# Designing a minibinder against Streptococcus CbiO

This site on CbiO, a cobalt transport ATP-binding protein from Streptococcus, poses a problem of mixed chemistry. Aromatic and aliphatic side chains lie among charged residues and exposed backbone, so a binder has to cover greasy surface without leaving buried polar groups unpaired.

Target sequence: MLEGENLCFYYQKHLRHKEQECVLKKLDFKMYKGSSVGLVGLNGTGKTTLARNISGIEKLKEGKIIDEKDSVLSSKELMEASYFVFQDSDYQLFSESVLDEMLLGLPERDKEENREKAISILRDLGLEKYIDKHPFALSRGEKQRLTIACGMMKNAKVFLYDEPTSGCDRESMIAVSTLIKKQIQKGVTVLIISHDFEFLANTVRSVWVMEDGKIKENIEMREDNKSLILETMMGGDVFE

Starting binder sequence: MLSLEALMEIIVYFYQQMLVKSKAKDKKEKEEYFKLIEKSAERILKKNGSDEDKEEVKELLDDLKKELDN

Computed backbone of the complex, before any changes:
Amino acid sequence: MLEGENLCFYYQKHLRHKEQECVLKKLDFKMYKGSSVGLVGLNGTGKTTLARNISGIEKLKEGKIIDEKDSVLSSKELMEASYFVFQDSDYQLFSESVLDEMLLGLPERDKEENREKAISILRDLGLEKYIDKHPFALSRGEKQRLTIACGMMKNAKVFLYDEPTSGCDRESMIAVSTLIKKQIQKGVTVLIISHDFEFLANTVRSVWVMEDGKIKENIEMREDNKSLILETMMGGDVFE
Amino acid sequence: MLSLEALMEIIVYFYQQMLVKSKAKDKKEKEEYFKLIEKSAERILKKNGSDEDKEEVKELLDDLKKELDN
Repeated sequence: MLEGENLCFYYQKHLRHKEQECVLKKLDFKMYKGSSVGLVGLNGTGKTTLARNISGIEKLKEGKIIDEKDSVLSSKELMEASYFVFQDSDYQLFSESVLDEMLLGLPERDKEENREKAISILRDLGLEKYIDKHPFALSRGEKQRLTIACGMMKNAKVFLYDEPTSGCDRESMIAVSTLIKKQIQKGVTVLIISHDFEFLANTVRSVWVMEDGKIKENIEMREDNKSLILETMMGGDVFE
Repeated sequence: MLSLEALMEIIVYFYQQMLVKSKAKDKKEKEEYFKLIEKSAERILKKNGSDEDKEEVKELLDDLKKELDN
């Protein structure tokens, strides 16, 4: 369980701003262990910034993130507890082969066990035949599945996904959903930024609606809430 | 698409993740991860970056390497 209390964040070293400088504005959240949450809202409402603070990428200006033991977590502790999969796969692929990518950044003493695990995951994703290929020789969809697969090799309590199905066809979106759902079934906590309603409806159990640097609403992904969630994701144009 | 700031944030993040998740302890292991990050940044900038962007990123990577040496 992670709990955020009075989170405030604003960017420094840019032009000065008076009011409306904060991107996160005394934001509170509760993220239960094993939960799956879609993060939605118009661009500029703080979705990516919130995910970056939870993952330890950005330091909070005010507020704190605490664990189930009421311990305040540092950026380093958040980084240890989490893993962030970015929207563009080209910026998170570093190795000369698909297999090396899967093993990158893992303890050397576990090399044989990790190799077997990596091959098993790649087989499940239809990527085993590319094990010796350079990751950049893969298609965009295959690269995207590879970055998610690399995340599955990491030991983390919370995974954050930034637009994991952006630019995917429907078949690829379903494949990504299936992979993430396997993670959730193992008790991993997941936060997903997405504008794809079908993907979220197929993947997460609830949605956080961001507005003006806060979580305005937490809506369960139930049949009777789907119209409201979809309308919210469209930016509320239907209401106004 | 990505700004220079956003690219560098991603590079720094994954370098730090490699150190944390691998439990790297010695300077040689850390330098190996740093070389991967440096090569990746150069590849991305060669494909999408200007010569000015390349120089700015090189300077930032040099600064990050100095922190590694301490």

All structures and binding outcomes described here were predicted by computation, and none was measured. The 70-residue binder faced the target mainly with helices 1 and 2, and each variant was built on the best design so far and compared with it.

## Helix 1 along target I57 and M79

The first variant carried E9L in the binder, which on this prediction would leave binding about the same. E9 had formed a salt bridge with target R52 while sitting near the like charge of E58. Leucine instead lay against target R52 and I57, so new packing and relief from repulsion may have offset the lost bridge. E9 stayed.

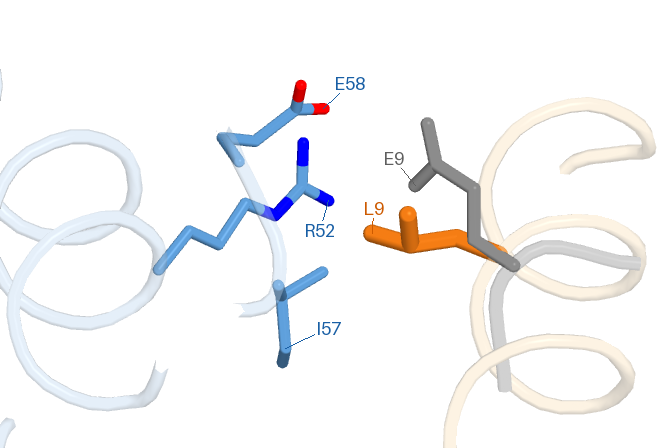
E9L beside target R52, I57 and E58, with the old side chain in gray, the new one in orange and target residues in blue. Here and below, any dashes link polar atoms that lie close in one sampled model; the text counts only contacts that most of the models share.

With Y13F and Q16L together, the binder was predicted to hold the target far less avidly. Y13 had rested against target I57, M79, F84 and F86 and hydrogen-bonded to the F84 backbone. Phenylalanine, lacking the hydroxyl, kept only I57, while L16 merely grazed target M79, against which Q16 had packed. The hydroxyl may have held the ring in place, but neither substitution was tested alone, and both were dropped.

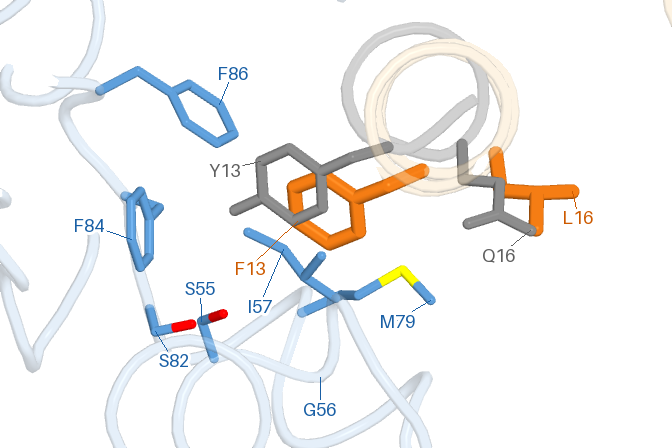
Y13F and Q16L near target I57, M79, F84 and F86.

For Q16E, the computed effect on binding was strongly unfavorable. Glutamate still lay against target M79, but binder S22 lost its hold on target G105, and binder I37 left target F94. The local contacts did not explain so large a penalty, although the added charge may have been costly to desolvate. Q16 was retained.

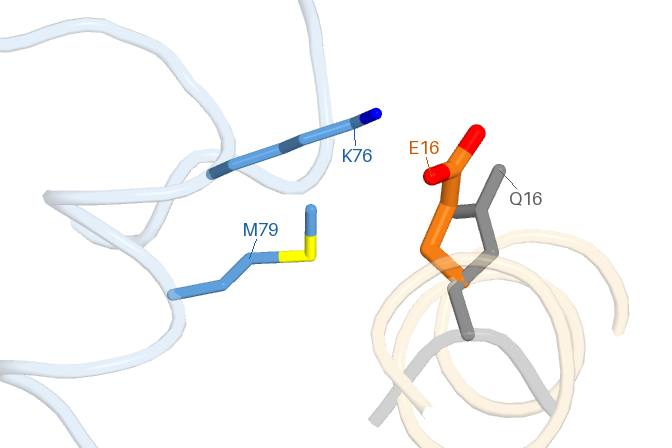
Q16E with target K76 and M79.

## Helix 2 at target L93 and F136

As modelled, R43T would make binding weaker. R43 had hydrogen-bonded to the backbone of target L93 and leaned on F136. Threonine preserved only the F136 contact, probably because it was too short to reach that backbone, and the arginine was kept.

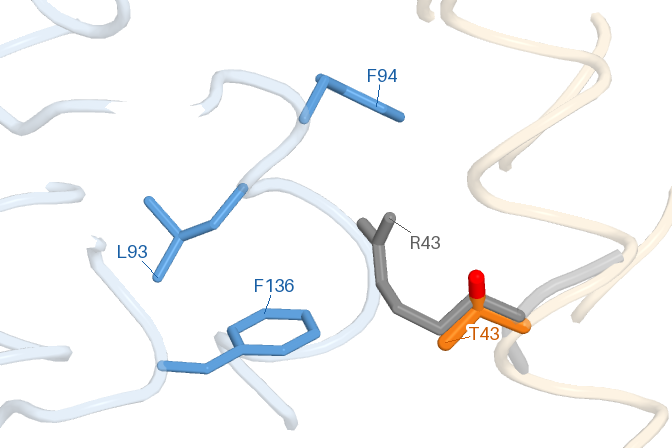
R43T near target L93, F94 and F136.

## The middle of helix 1 and the target's aromatic patch

With Y13R, the model suggested, the binder might well bind much less avidly. Arginine abandoned the tyrosine's contacts with target M79, F84 and F86. It hydrogen-bonded instead to target S75 and the backbone of G56 and I57, close to the positive charge of K59, and the whole binder shifted. New polar bonds apparently could not replace a ring seated on nonpolar surface, so Y13 remained.

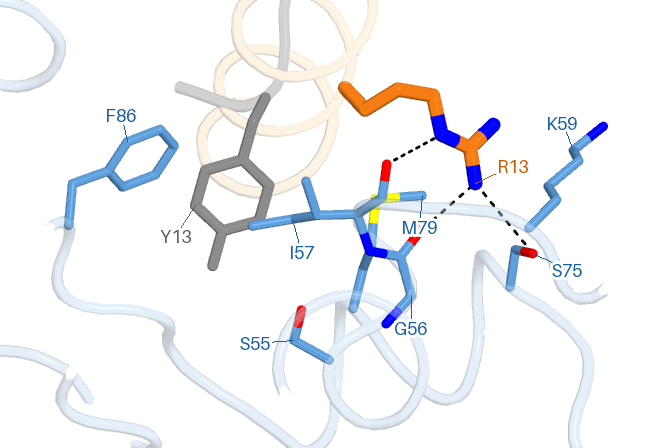
Y13R among target G56, I57, K59, S75 and F86.

The pair L7V and Y13K had a strongly unfavorable predicted effect and was discarded. V7 reached target Y91, where L7 had made no lasting contact. K13 formed a salt bridge with target E58 and both touched I57 and bonded to its backbone, but gave up M79, F84 and F86. Loss of the tyrosine was the likely cause, although a share for L7V could not be excluded.

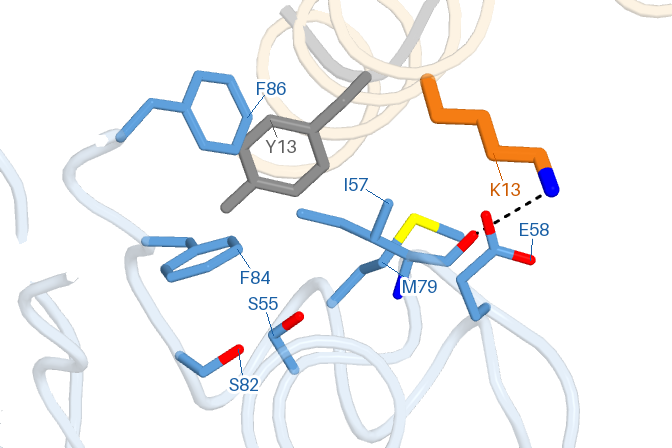
Y13K with target I57, E58, M79, F84 and F86.

On the prediction for F14N, binding would be stronger. F14 had packed against target F86, Q92 and F94. The smaller asparagine kept F94 and added a hydrogen bond to the backbone of target Y91, while binder K21 gained contact with target K154. The amide plausibly satisfied a backbone group that a phenyl ring could not. This variant became the best design so far.

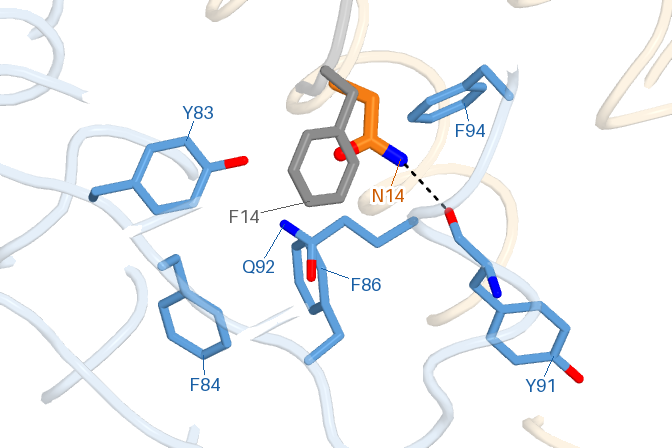
F14N among target F86, Y91, Q92 and F94.

With L4F and Y13D added to that design, the binder was expected to bind far less avidly. Position 4 made no persistent target contact before or after. D13 formed a salt bridge with target R52 and still touched I57 and F86, but lost M79 and F84, including the backbone hydrogen bond. A short, charged side chain probably covered this surface poorly, though its effect was not isolated. Neither substitution was kept.

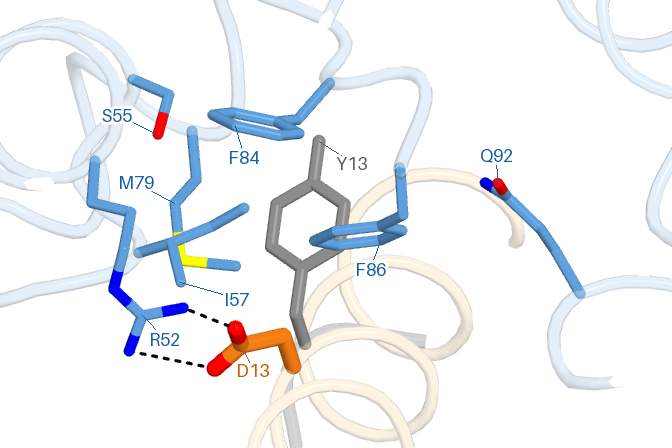
Y13D near target R52, I57, M79, F84 and F86.

## Early helix 1 and the rim at target R52 and E58

For E9Y, the modelled effect on binding was unfavorable. Tyrosine traded the salt bridge for packing against target Y11, R52, I57 and E58, plus a hydrogen bond to E58. Farther away, binder M18, S22 and L36 lost interactions with target F94, G105 and L104, respectively. Accommodating the ring may have loosened the other end of the interface, and E9 stayed.

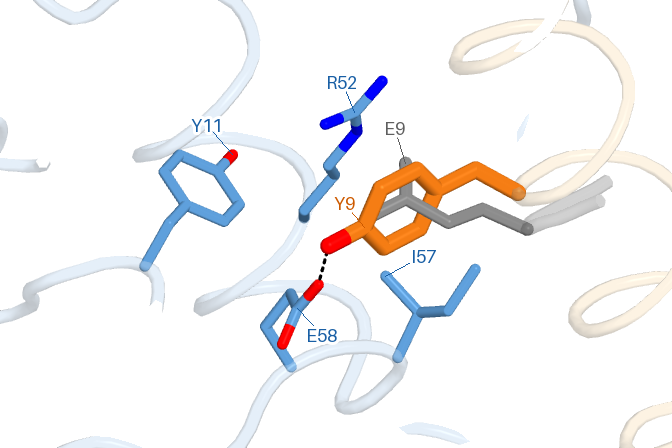
E9Y beside target Y11, R52, I57 and E58.

By the same kind of prediction, E9W with Y33T would make binding weaker. Tryptophan replaced the salt bridge with packing across target R52, I57, E58, F84 and F86. On helix 2, threonine lost the contacts that Y33 had made with target L104 and G105. Either the added bulk or the missing ring could have been responsible, and the pair was set aside.

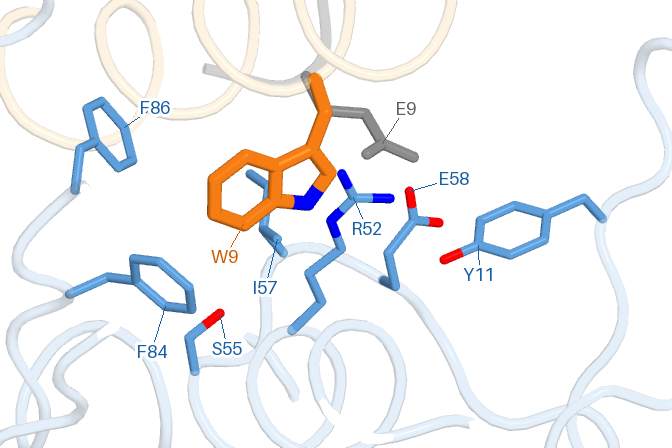
E9W with target R52, I57, E58, F84 and F86.

With M8N, the binder might well bind much as before, according to the model. Neither methionine nor asparagine consistently touched the target, which probably explained the indifference to polarity here. M8 was left in place.

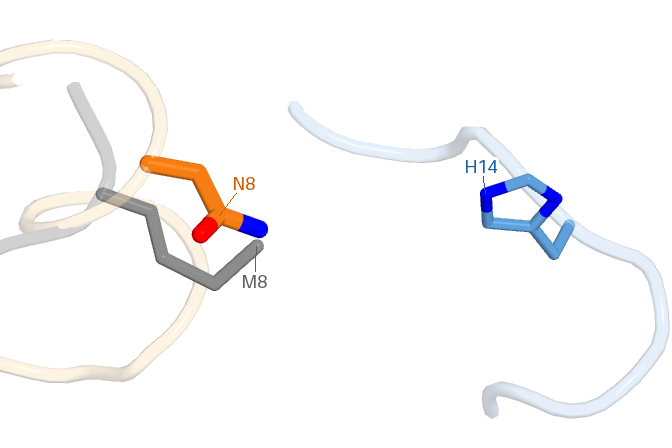
M8N with target H14.

## Late helix 1 and helix 2, from target E80 to L104

M18I and K21F together were computed to be roughly neutral for binding and were not adopted. Position 18 moved from target F94 to L104. K21 had hydrogen-bonded to the backbone of target M79, E80, S82 and N155, whereas phenylalanine kept its K154 contact and lay against E80. Packing may have compensated for those bonds, or the substitutions may have offset each other.

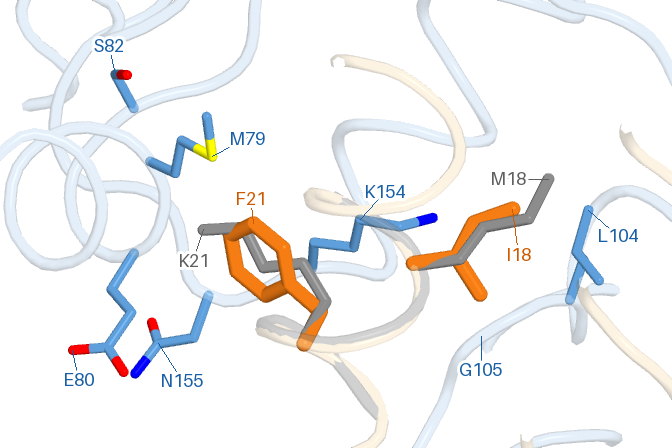
M18I and K21F near target E80, S82, L104, K154 and N155.

V20I with L36V would, as predicted, make binding stronger. Position 20 kept target E80 and exchanged K76 for M79, while position 36 on helix 2 moved from target L104 to F94. Binder L7, S22 and K23 also gained contacts with target Y91, L106 and P107, respectively. These small changes in nonpolar shape may have seated both helices more snugly, though neither could be credited alone. Both joined N14 in the best design so far.

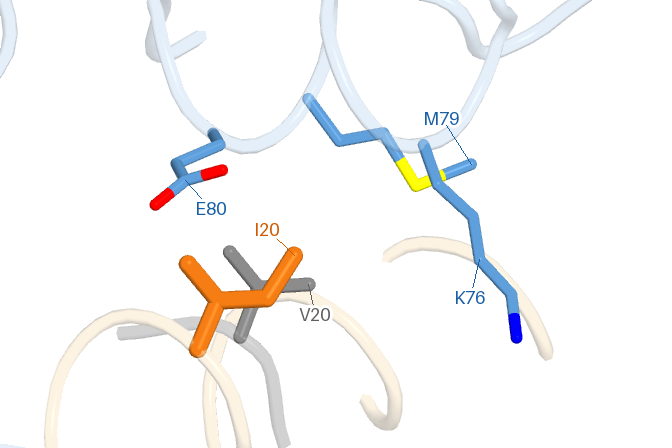
V20I beside target K76, M79 and E80.

## The flanks at target Y91 and G105

With E9L and I10L, the binder was expected to bind about as avidly as before. By this stage E9 lay near target E58 without its salt bridge, and L9 only brushed I57 and E58. L10 kept the isoleucine's contact with target F86 and added Y91. Removing the like charge and extending the packing brought no clear net gain, so neither substitution was carried forward.

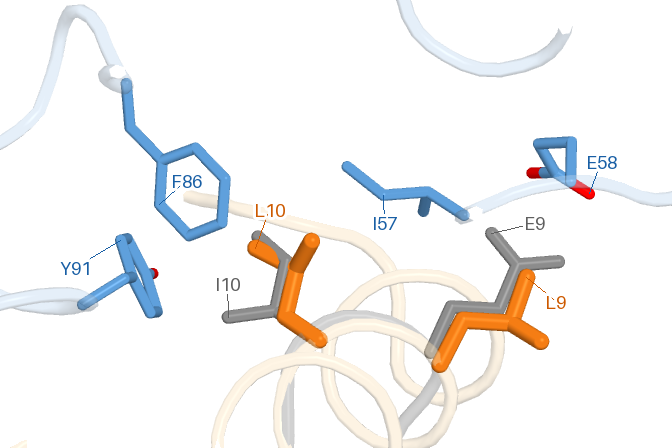
E9L and I10L with target I57, E58, F86 and Y91.

For S22N with I44V, the predicted effect on binding was strongly unfavorable. S22 had nestled against target G105 and L106, with a backbone-to-backbone hydrogen bond to G105. Asparagine still bonded to the G105 backbone but lost the packing, and binder K23 and Y33 left target P107 and L104. V44 gave up the isoleucine's contact with target Y91 and scarcely reached D90, L93 and F94. Crowding at the loop, a gap under helix 2, or both could have been the cause, and the pair was dropped.

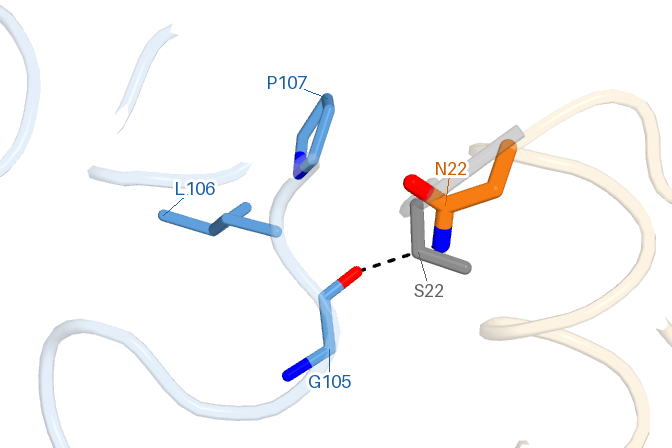
S22N at target G105, L106 and P107.

## The whole interface

The best design overall carried F14N, V20I and L36V. It was predicted to bind far better than the starting design, and its interface was modelled with confidence.

Final binder sequence: MLSLEALMEIIVYNYQQMLIKSKAKDKKEKEEYFKVIEKSAERILKKNGSDEDKEEVKELLDDLKKELDN

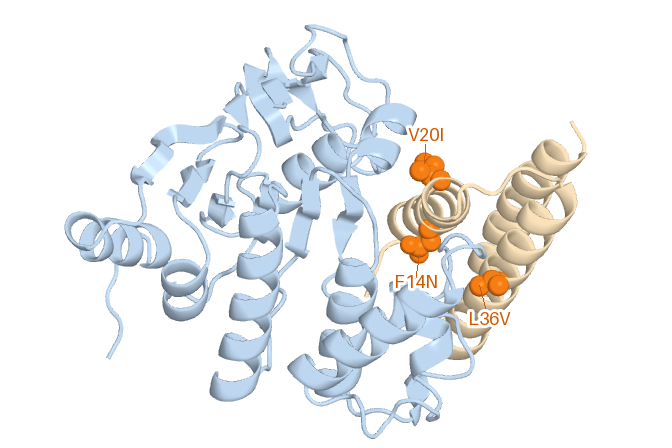
The final complex, with the target in pale blue, the binder in pale orange and side chains that differ from the start as orange spheres.

The predictions favored a binder that combined nonpolar packing with hydrogen bonds to the target's backbone. At the center, they favored tyrosine at binder position 13, covering target I57, M79, F84 and F86, and a small amide at 14, reaching the backbone of target Y91. Around these, they preferred neutral glutamine at binder position 16, the long arginine at 43 and, as a pair, the branched I20 and V36. Small S22 and aromatic Y33 against the target's L104–P107 loop, and I44 against target Y91, appeared worth keeping, although each was changed only alongside another residue. Binder positions 8 and 9 tolerated asparagine and leucine, respectively, and 10, 18 and 21 tolerated the paired substitutions tried.

The predictions argued against replacing binder Y13, especially with a charged residue, and against an acid at 16, a short side chain at 43 or a large aromatic at 9. Extra local contacts were a poor guide to predicted binding when the binder lost its hold elsewhere.